Student: The target is an antibiotic biosynthesis monooxygenase from Pseudomonadota: MTLHAFATITPKPAHFDDARAAICNIVQRTRDETGCLAFNLLENRDQGTLHLSENWADRPALDAHYAKDYTKEVFAQYEDWLAEPVAITFMQAVEVA

The starting antibody Fv, numbered sequentially along each chain, is: VH: QVQLVQSGAEVKKPGASVKVSCKASGYSFSYVIDHWVRQAPGQGLEWMGRIISIVDDMKYAPRLQDRVTMTRDTSTSTVYMELSSLRSEDTAVYYCARRDGLSSYYWGQGTTVTVSS VL: DVVMTQSPLSLPVTLGQPASISCKSSQSLLDSDGKNYNNWFQQRPGQSPRRLIYETSNRDSGVPDRFSGSGSGTDFTLKISRVEAEDVGVYYCMQSFSGLNTFGQGTRLEIK

Predicted starting complex, target first:
Amino acid sequence: MTLHAFATITPKPAHFDDARAAICNIVQRTRDETGCLAFNLLENRDQGTLHLSENWADRPALDAHYAKDYTKEVFAQYEDWLAEPVAITFMQAVEVA
Amino acid sequence: QVQLVQSGAEVKKPGASVKVSCKASGYSFSYVIDHWVRQAPGQGLEWMGRIISIVDDMKYAPRLQDRVTMTRDTSTSTVYMELSSLRSEDTAVYYCARRDGLSSYYWGQGTTVTVSS
Amino acid sequence: DVVMTQSPLSLPVTLGQPASISCKSSQSLLDSDGKNYNNWFQQRPGQSPRRLIYETSNRDSGVPDRFSGSGSGTDFTLKISRVEAEDVGVYYCMQSFSGLNTFGQGTRLEIK
Repeated sequence: MTLHAFATITPKPAHFDDARAAICNIVQRTRDETGCLAFNLLENRDQGTLHLSENWADRPALDAHYAKDYTKEVFAQYEDWLAEPVAITFMQAVEVA
Repeated sequence: QVQLVQSGAEVKKPGASVKVSCKASGYSFSYVIDHWVRQAPGQGLEWMGRIISIVDDMKYAPRLQDRVTMTRDTSTSTVYMELSSLRSEDTAVYYCARRDGLSSYYWGQGTTVTVSS
Repeated sequence: DVVMTQSPLSLPVTLGQPASISCKSSQSLLDSDGKNYNNWFQQRPGQSPRRLIYETSNRDSGVPDRFSGSGSGTDFTLKISRVEAEDVGVYYCMQSFSGLNTFGQGTRLEIK
């Protein structure tokens, strides 16, 4: 069963561009992962937030993404850059006839 | 409101290992940072390390890095601290603590580990 | 390692009077973001520790406003404007500058 994930990232204002760049640097590698169906970075500078819209083939594909060294590095960099914890919400597609 | 519940007291001999668990209330895939801190009898607090559970990323205090291992089980919302090659000076209360964002920092009840011959 | 040195180590205080605890780090805790990464913790008798202050001067959730933190670089201060009976315990500073943390040795606050 495919997984849809939506992440909200709220950096400290001084680190907004740092947080943005860290994900930008991994977007293509993430899209190249087996089982990554979509990985889209979005920003709202007025609110100071970054967002990820993600689609994964299954849970093992997402788990493999979290195990990548480059994903681990982003989360380690975020340790002191965030104003709020990363919020990750899992969703299911609504089929429209 | 996060509640951290730790495993029970342990008595160990020198040279053994101990593994302390810390279970969070609720089930979360959110980004959190879990720390381990110990306190020997009559002494102050000593930071041991931290784990970022969602990506299994660890940093350890240099004094302990050769003997400490932190792990997690995301399916049970549990983190673990294992200390090997125990010595009598490792006798302490071991705390887990969770930093949930900037302004929230929660603590477990502590686990007494006694190392005696 | 960054060494955190507290003074005094024992602090008897009269109820209702102010208290002040000093902490000095062996290196600057000021980061490029303009923040000083010093924290203050309280441990009441028989209890787990509790964080009071993060990033030098920000109170944690639920911490009374009689607690305030200040300082920069290597010199940091925790102040209690009016000491209450529930404030008895040991207070620790802790640096979190590089993701490796170090506690001070603690200051025991008592009501005299």

Tutor: All structures and outcomes here are computed predictions, untested by experiment.

Student: Writing H: and L: for the binder's heavy and light chains, and leaving target residues unprefixed, will H:R99I let the binder engage the target more strongly?

Tutor: H:R99, in CDR-H3, forms a salt bridge with D80 and hydrogen-bonds to the E79 backbone. The mutant is predicted to engage less strongly. It has no reliable pose, but isoleucine can make neither side-chain bond, which probably explains the decline.

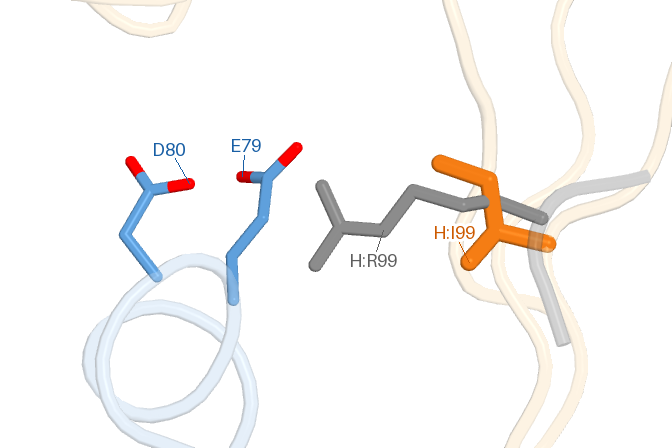
H:R99I is overlaid on the parent's pose near E79 and D80, with the old side chain gray, the new one orange and target residues blue. Here and below, any dashes link polar atoms that lie close in one sampled model; a bond that most other predictions lack is treated as absent in the text.

Student: Does H:S30T+H:I33V+H:R99E+H:G101S weaken the interaction?

Tutor: H:S30 grazes V86, H:I33 rests against E79, H:R99 bonds to E79 and D80, and H:G101 brushes P85. Yes, the modelled interaction weakens. Glutamate beside two acidic residues may be repelled, though the four mutations cannot be judged separately.

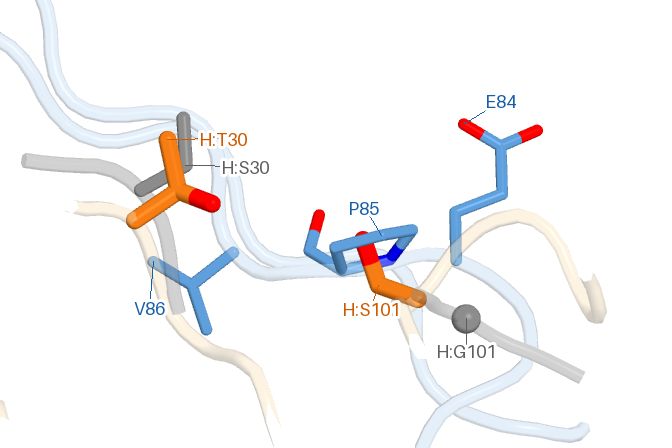
H:G101S and H:S30T are overlaid on the parent's pose beside E84, P85 and V86.

Student: Is H:R50S+H:V55K affinity-enhancing, affinity-reducing or affinity-neutral?

Tutor: In CDR-H2, H:R50 pairs with the charge of E79, while H:V55 nestles against Y66, K72 and F75. The prediction is affinity-reducing. Losing the salt bridge could be responsible, as could bringing a positive charge close to K72.

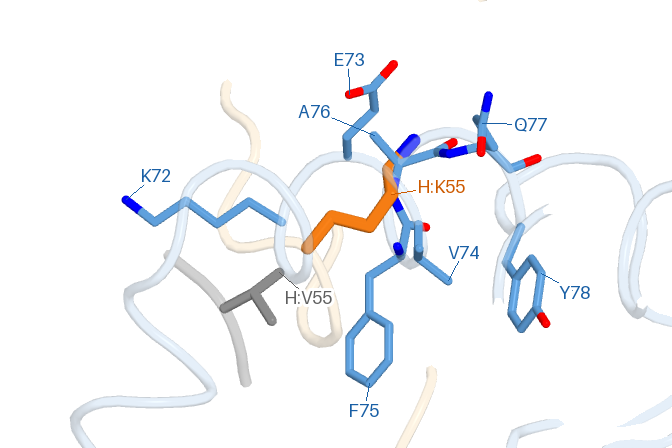
H:V55K is overlaid on the parent's pose near K72, F75 and A76.

Student: What would you anticipate from H:I54V?

Tutor: H:I54 lies against the rings of Y66 and F75, on the target's helical surface. A decline is expected. Valine is still hydrophobic but one carbon smaller, so it may fill that space less well.

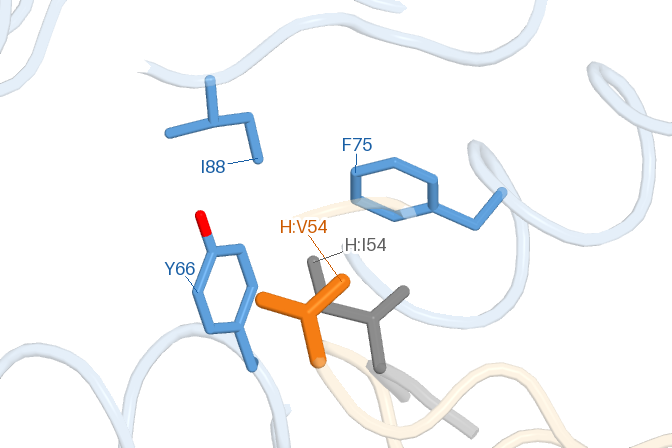
H:I54V is shown with Y66, F75 and I88.

Student: Is H:Y31H+H:V55L+H:D57T+L:D33G going to bind worse?

Tutor: H:Y31, in CDR-H1, contacts F75, L82 and V86 and hydrogen-bonds to the backbones of F75 and E79. H:V55 meets Y66, K72 and F75, H:D57 skims A76, and L:D33 hydrogen-bonds to H15. Yes, predicted binding is worse. Several contacts are at risk together, and without a dependable pose I cannot single out a cause.

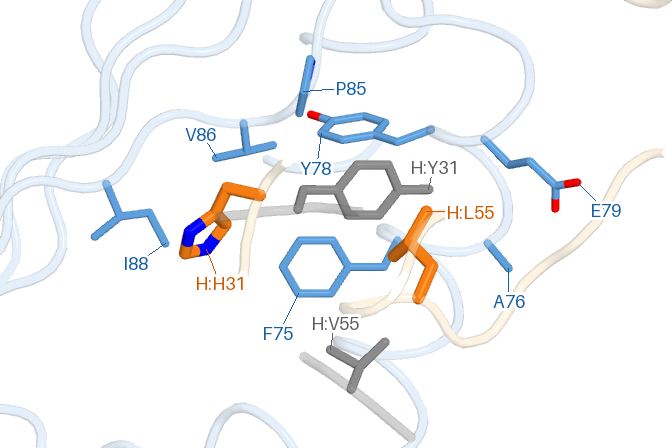
H:Y31H and H:V55L are shown with target residues including F75, E79 and V86.

Student: Will H:S30I make the binder engage more strongly?

Tutor: H:S30, in CDR-H1, only just reaches V86. No, less strongly, according to the prediction. That faint contact does not explain the result.

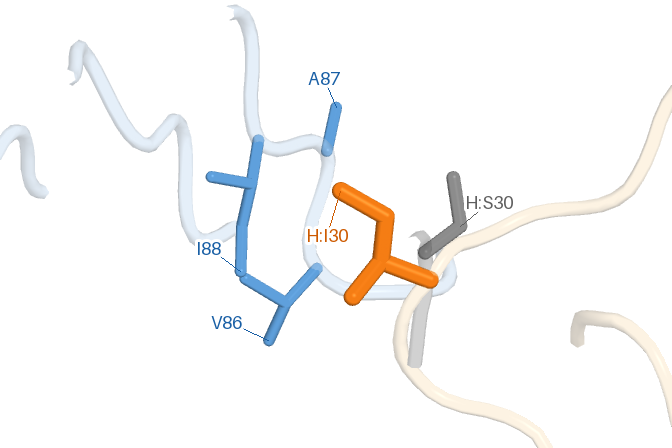
H:S30I is overlaid on the parent's pose beside V86, A87 and I88.

Student: Does H:R50H weaken the interaction?

Tutor: H:R50 supplies the salt bridge to E79. Yes, the computed interaction weakens. Histidine is shorter and mostly uncharged, so E79 probably needs arginine's reach and charge. That also fits the earlier mutant containing H:R50S.

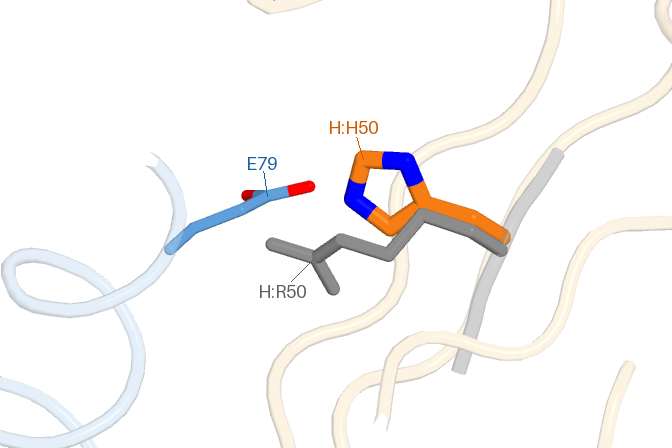
H:R50H is overlaid on the parent's pose next to E79.

Student: How would you categorise H:F29Y+H:V55Q+H:L102V+L:D33H?

Tutor: H:F29 leans on F90, H:V55 on Y66, K72 and F75, H:L102 on K12 and A83, and L:D33 on H15. The set is predicted to be affinity-reducing. Two hydrophobic side chains become more polar and another shrinks, which may loosen the packing, but no single mutation can be blamed.

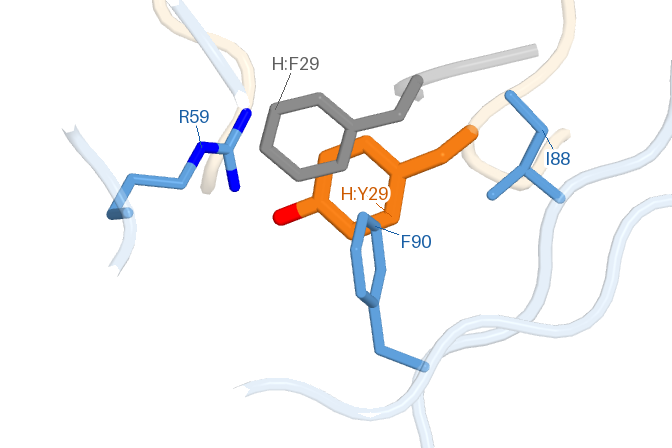
H:F29Y is shown with R59, I88 and F90.

Student: What outcome would you anticipate for L:D33K?

Tutor: L:D33, in CDR-L1, touches H15 and hydrogen-bonds to it. An improvement is predicted, and this mutant becomes the parent. Lysine gives up the hydrogen bond but stays against H15 and forms a salt bridge with D18. Its length and positive charge probably help, offering a pairing that aspartate cannot make.

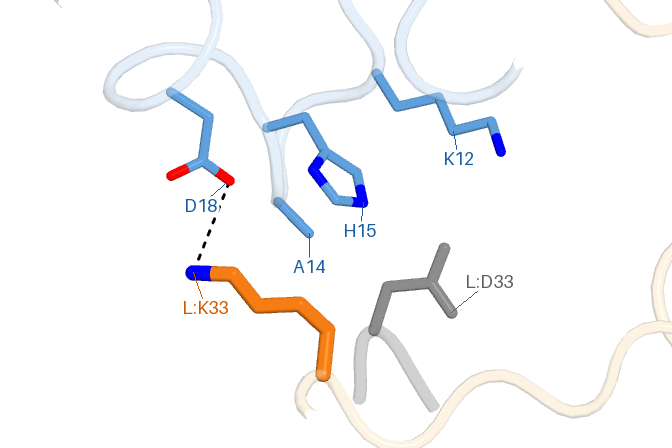
L:D33K is shown with K12, A14, H15 and D18.

Student: Is the H:D56A mutant going to bind worse?

Tutor: H:D56, in CDR-H2, makes only glancing contact with K72. No, it is predicted to bind better, so the mutation joins the parent. Alanine touches K72 just as lightly, leaving the gain unexplained by contacts.

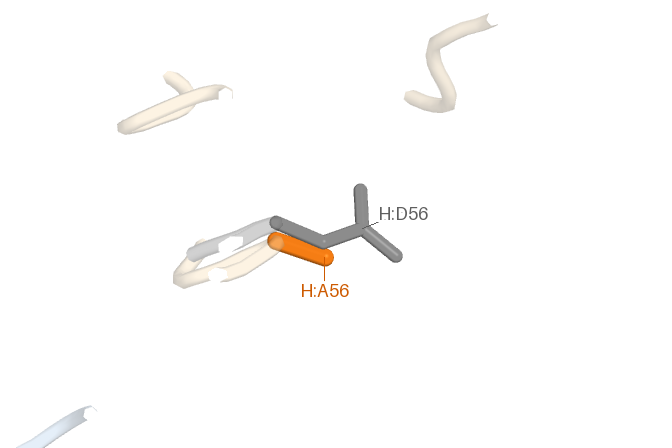
H:D56A is shown with no target residue close enough to draw.

Student: Will L:E55N let the binder engage more strongly?

Tutor: L:E55, in CDR-L2, forms a salt bridge with K12. No, modelled engagement is far weaker. No trustworthy pose emerges, but asparagine is neutral and shorter, which suggests that the charge pair matters considerably.

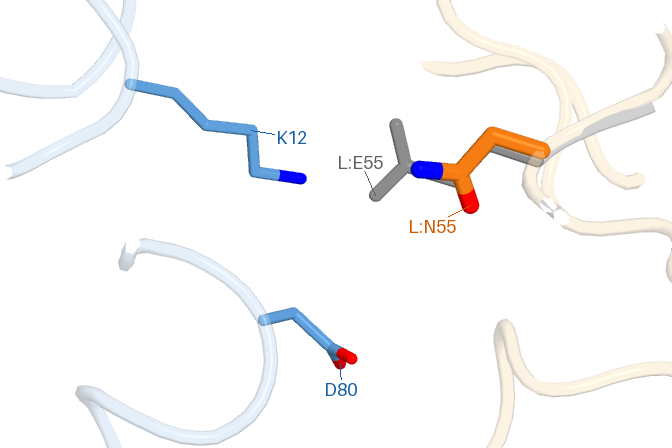
L:E55N is overlaid on the parent's pose near K12 and D80.

Student: Does H:V55E weaken the interaction?

Tutor: On the heavy chain, H:V55 sits against Y66, K72 and F75. Yes, the predicted interaction weakens greatly. Glutamate might look like a partner for K72, but burying a charge against two aromatic rings probably costs more than that pairing could return.

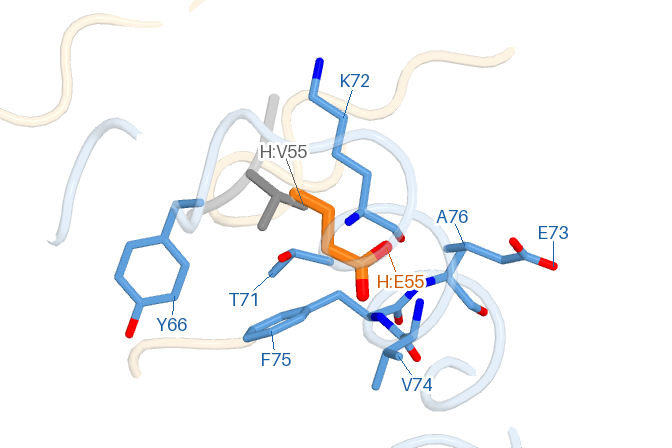
H:V55E is overlaid on the parent's pose near Y66, K72 and F75.

Student: Which category does H:V55W fall into?

Tutor: It replaces the same valine against Y66, K72 and F75. It is computed to be strongly affinity-reducing. Tryptophan is hydrophobic but may be too bulky. A preference for a compact nonpolar residue would also fit the lysine, leucine and glutamine mutants, although those carry other mutations.

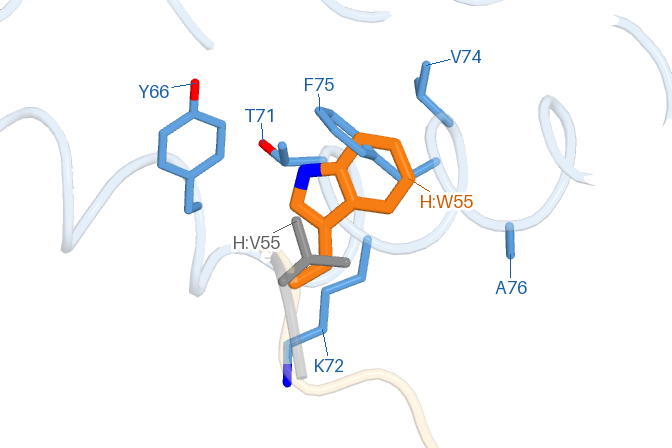
H:V55W is overlaid on the parent's pose near Y66, T71, K72 and F75.

Student: What would you expect from H:Y31M?

Tutor: In the current parent, H:Y31 contacts F75, Y78, L82 and V86 and hydrogen-bonds to the F75 and E79 backbones. The prediction is an improvement, giving a new parent. Methionine loses those bonds and the L82 contact but keeps F75, Y78 and V86, and its backbone now hydrogen-bonds to that of V86. A slimmer, flexible side chain may let the main chains approach.

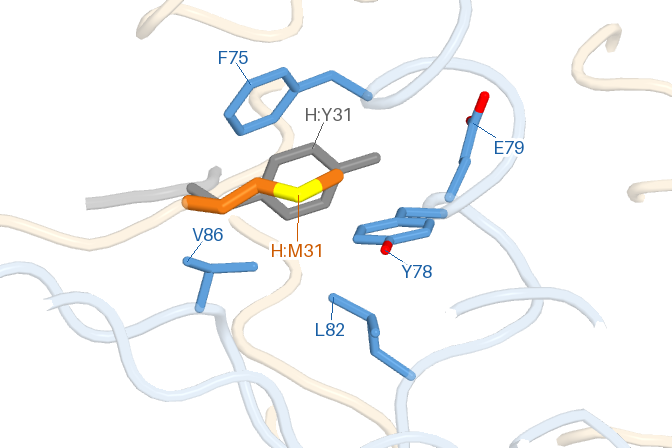
H:Y31M is shown with F75, Y78, E79, L82 and V86.

Student: Is H:M31S+H:D57I+H:S104K+L:K35L going to bind worse?

Tutor: H:M31 touches F75, Y78 and V86, and H:D57 grazes K72 and A76. Neither H:S104 nor L:K35 has a consistent target contact. No, modelled binding is better, and all four pass into the parent.

H:S31 loses Y78 but retains F75, V86 and the backbone pairing, and adds a hydrogen bond to the V86 backbone. H:I57 settles against K72, L:L35 brushes K12 and H15, and H:K104 still has no steady partner. Elsewhere, H:F29 gains Y66, H:V32 gains P85, and H:I52 shifts from F75 to E79, while H:V55 loses Y66 and H:R99 loses its D80 salt bridge. Serine's small hydroxyl side chain may suit the V86 loop, but the credit belongs to the set.

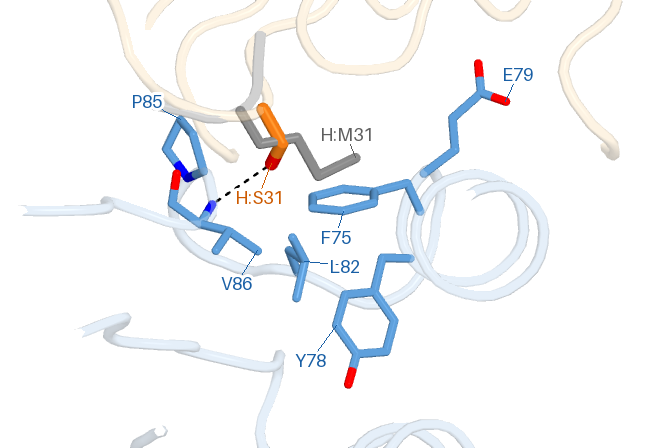
H:M31S is shown with target residues including F75, P85 and V86.

Student: Will H:I57E+L:S98K let the binder engage more strongly?

Tutor: H:I57 rests on K72, and L:S98, in CDR-L3, scarcely reaches D80. Yes, stronger engagement is predicted, and both are kept. L:K98 hydrogen-bonds to D80 through its backbone, while H:E57 only skims K72 and A76. H:I52 returns from E79 to F75, H:V55 regains Y66, and L:K33 loses its D18 salt bridge. Each new charge complements a nearby target charge, which may help, but neither forms a salt bridge and their effects cannot be separated.

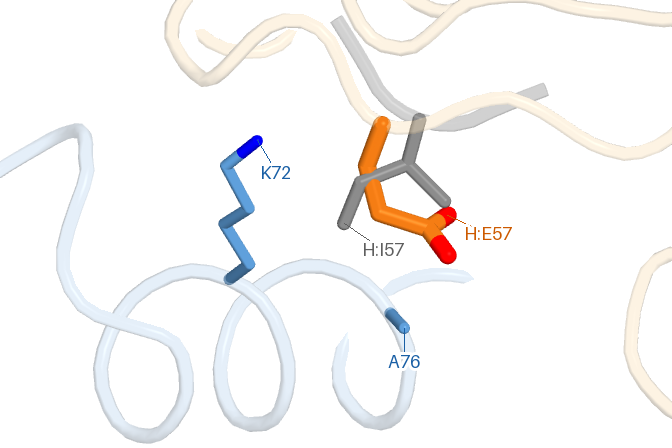
H:I57E is shown with K72 and A76.

Student: Which design is best overall?

Tutor: This latest parent, which has a confidently modelled interface and is predicted to bind far better than the start. It carries H:Y31S+H:D56A+H:D57E+H:S104K+L:D33K+L:K35L+L:S98K.

Its sequence is: VH: QVQLVQSGAEVKKPGASVKVSCKASGYSFSSVIDHWVRQAPGQGLEWMGRIISIVAEMKYAPRLQDRVTMTRDTSTSTVYMELSSLRSEDTAVYYCARRDGLSKYYWGQGTTVTVSS VL: DVVMTQSPLSLPVTLGQPASISCKSSQSLLDSKGLNYNNWFQQRPGQSPRRLIYETSNRDSGVPDRFSGSGSGTDFTLKISRVEAEDVGVYYCMQSFKGLNTFGQGTRLEIK

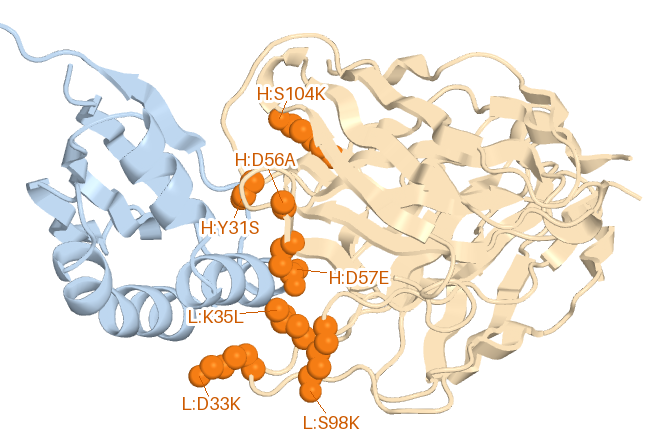
The final complex shows the target in pale blue and the binder in pale orange, with side chains that differ from the start as orange spheres.

Student: So what does this target want from a binder?

Tutor: The predictions favor closely fitting hydrophobic side chains over Y66 and F75, especially H:I54 and H:V55, supported by H:I52 and by H:F29, which extends to I88 and F90. They favor backbone pairing with I88, V86 and A83 through H:F29, H:S31 and H:L102, with something slimmer than tyrosine at H:31.

Around that core, they favor complementary charges, chiefly H:R50 for E79 and L:E55 for K12. H:R99 bonds to the E79 backbone, L:Y37 to K12 and D80, and L:D31 to H15. Lysine is preferred to aspartate at L:33, beside A14 and H15, although its D18 bridge does not persist.

They disfavor charge or bulk at H:55, trimming H:I54, isoleucine at H:30, replacing H:R50 or H:R99, and removing the charge of L:E55.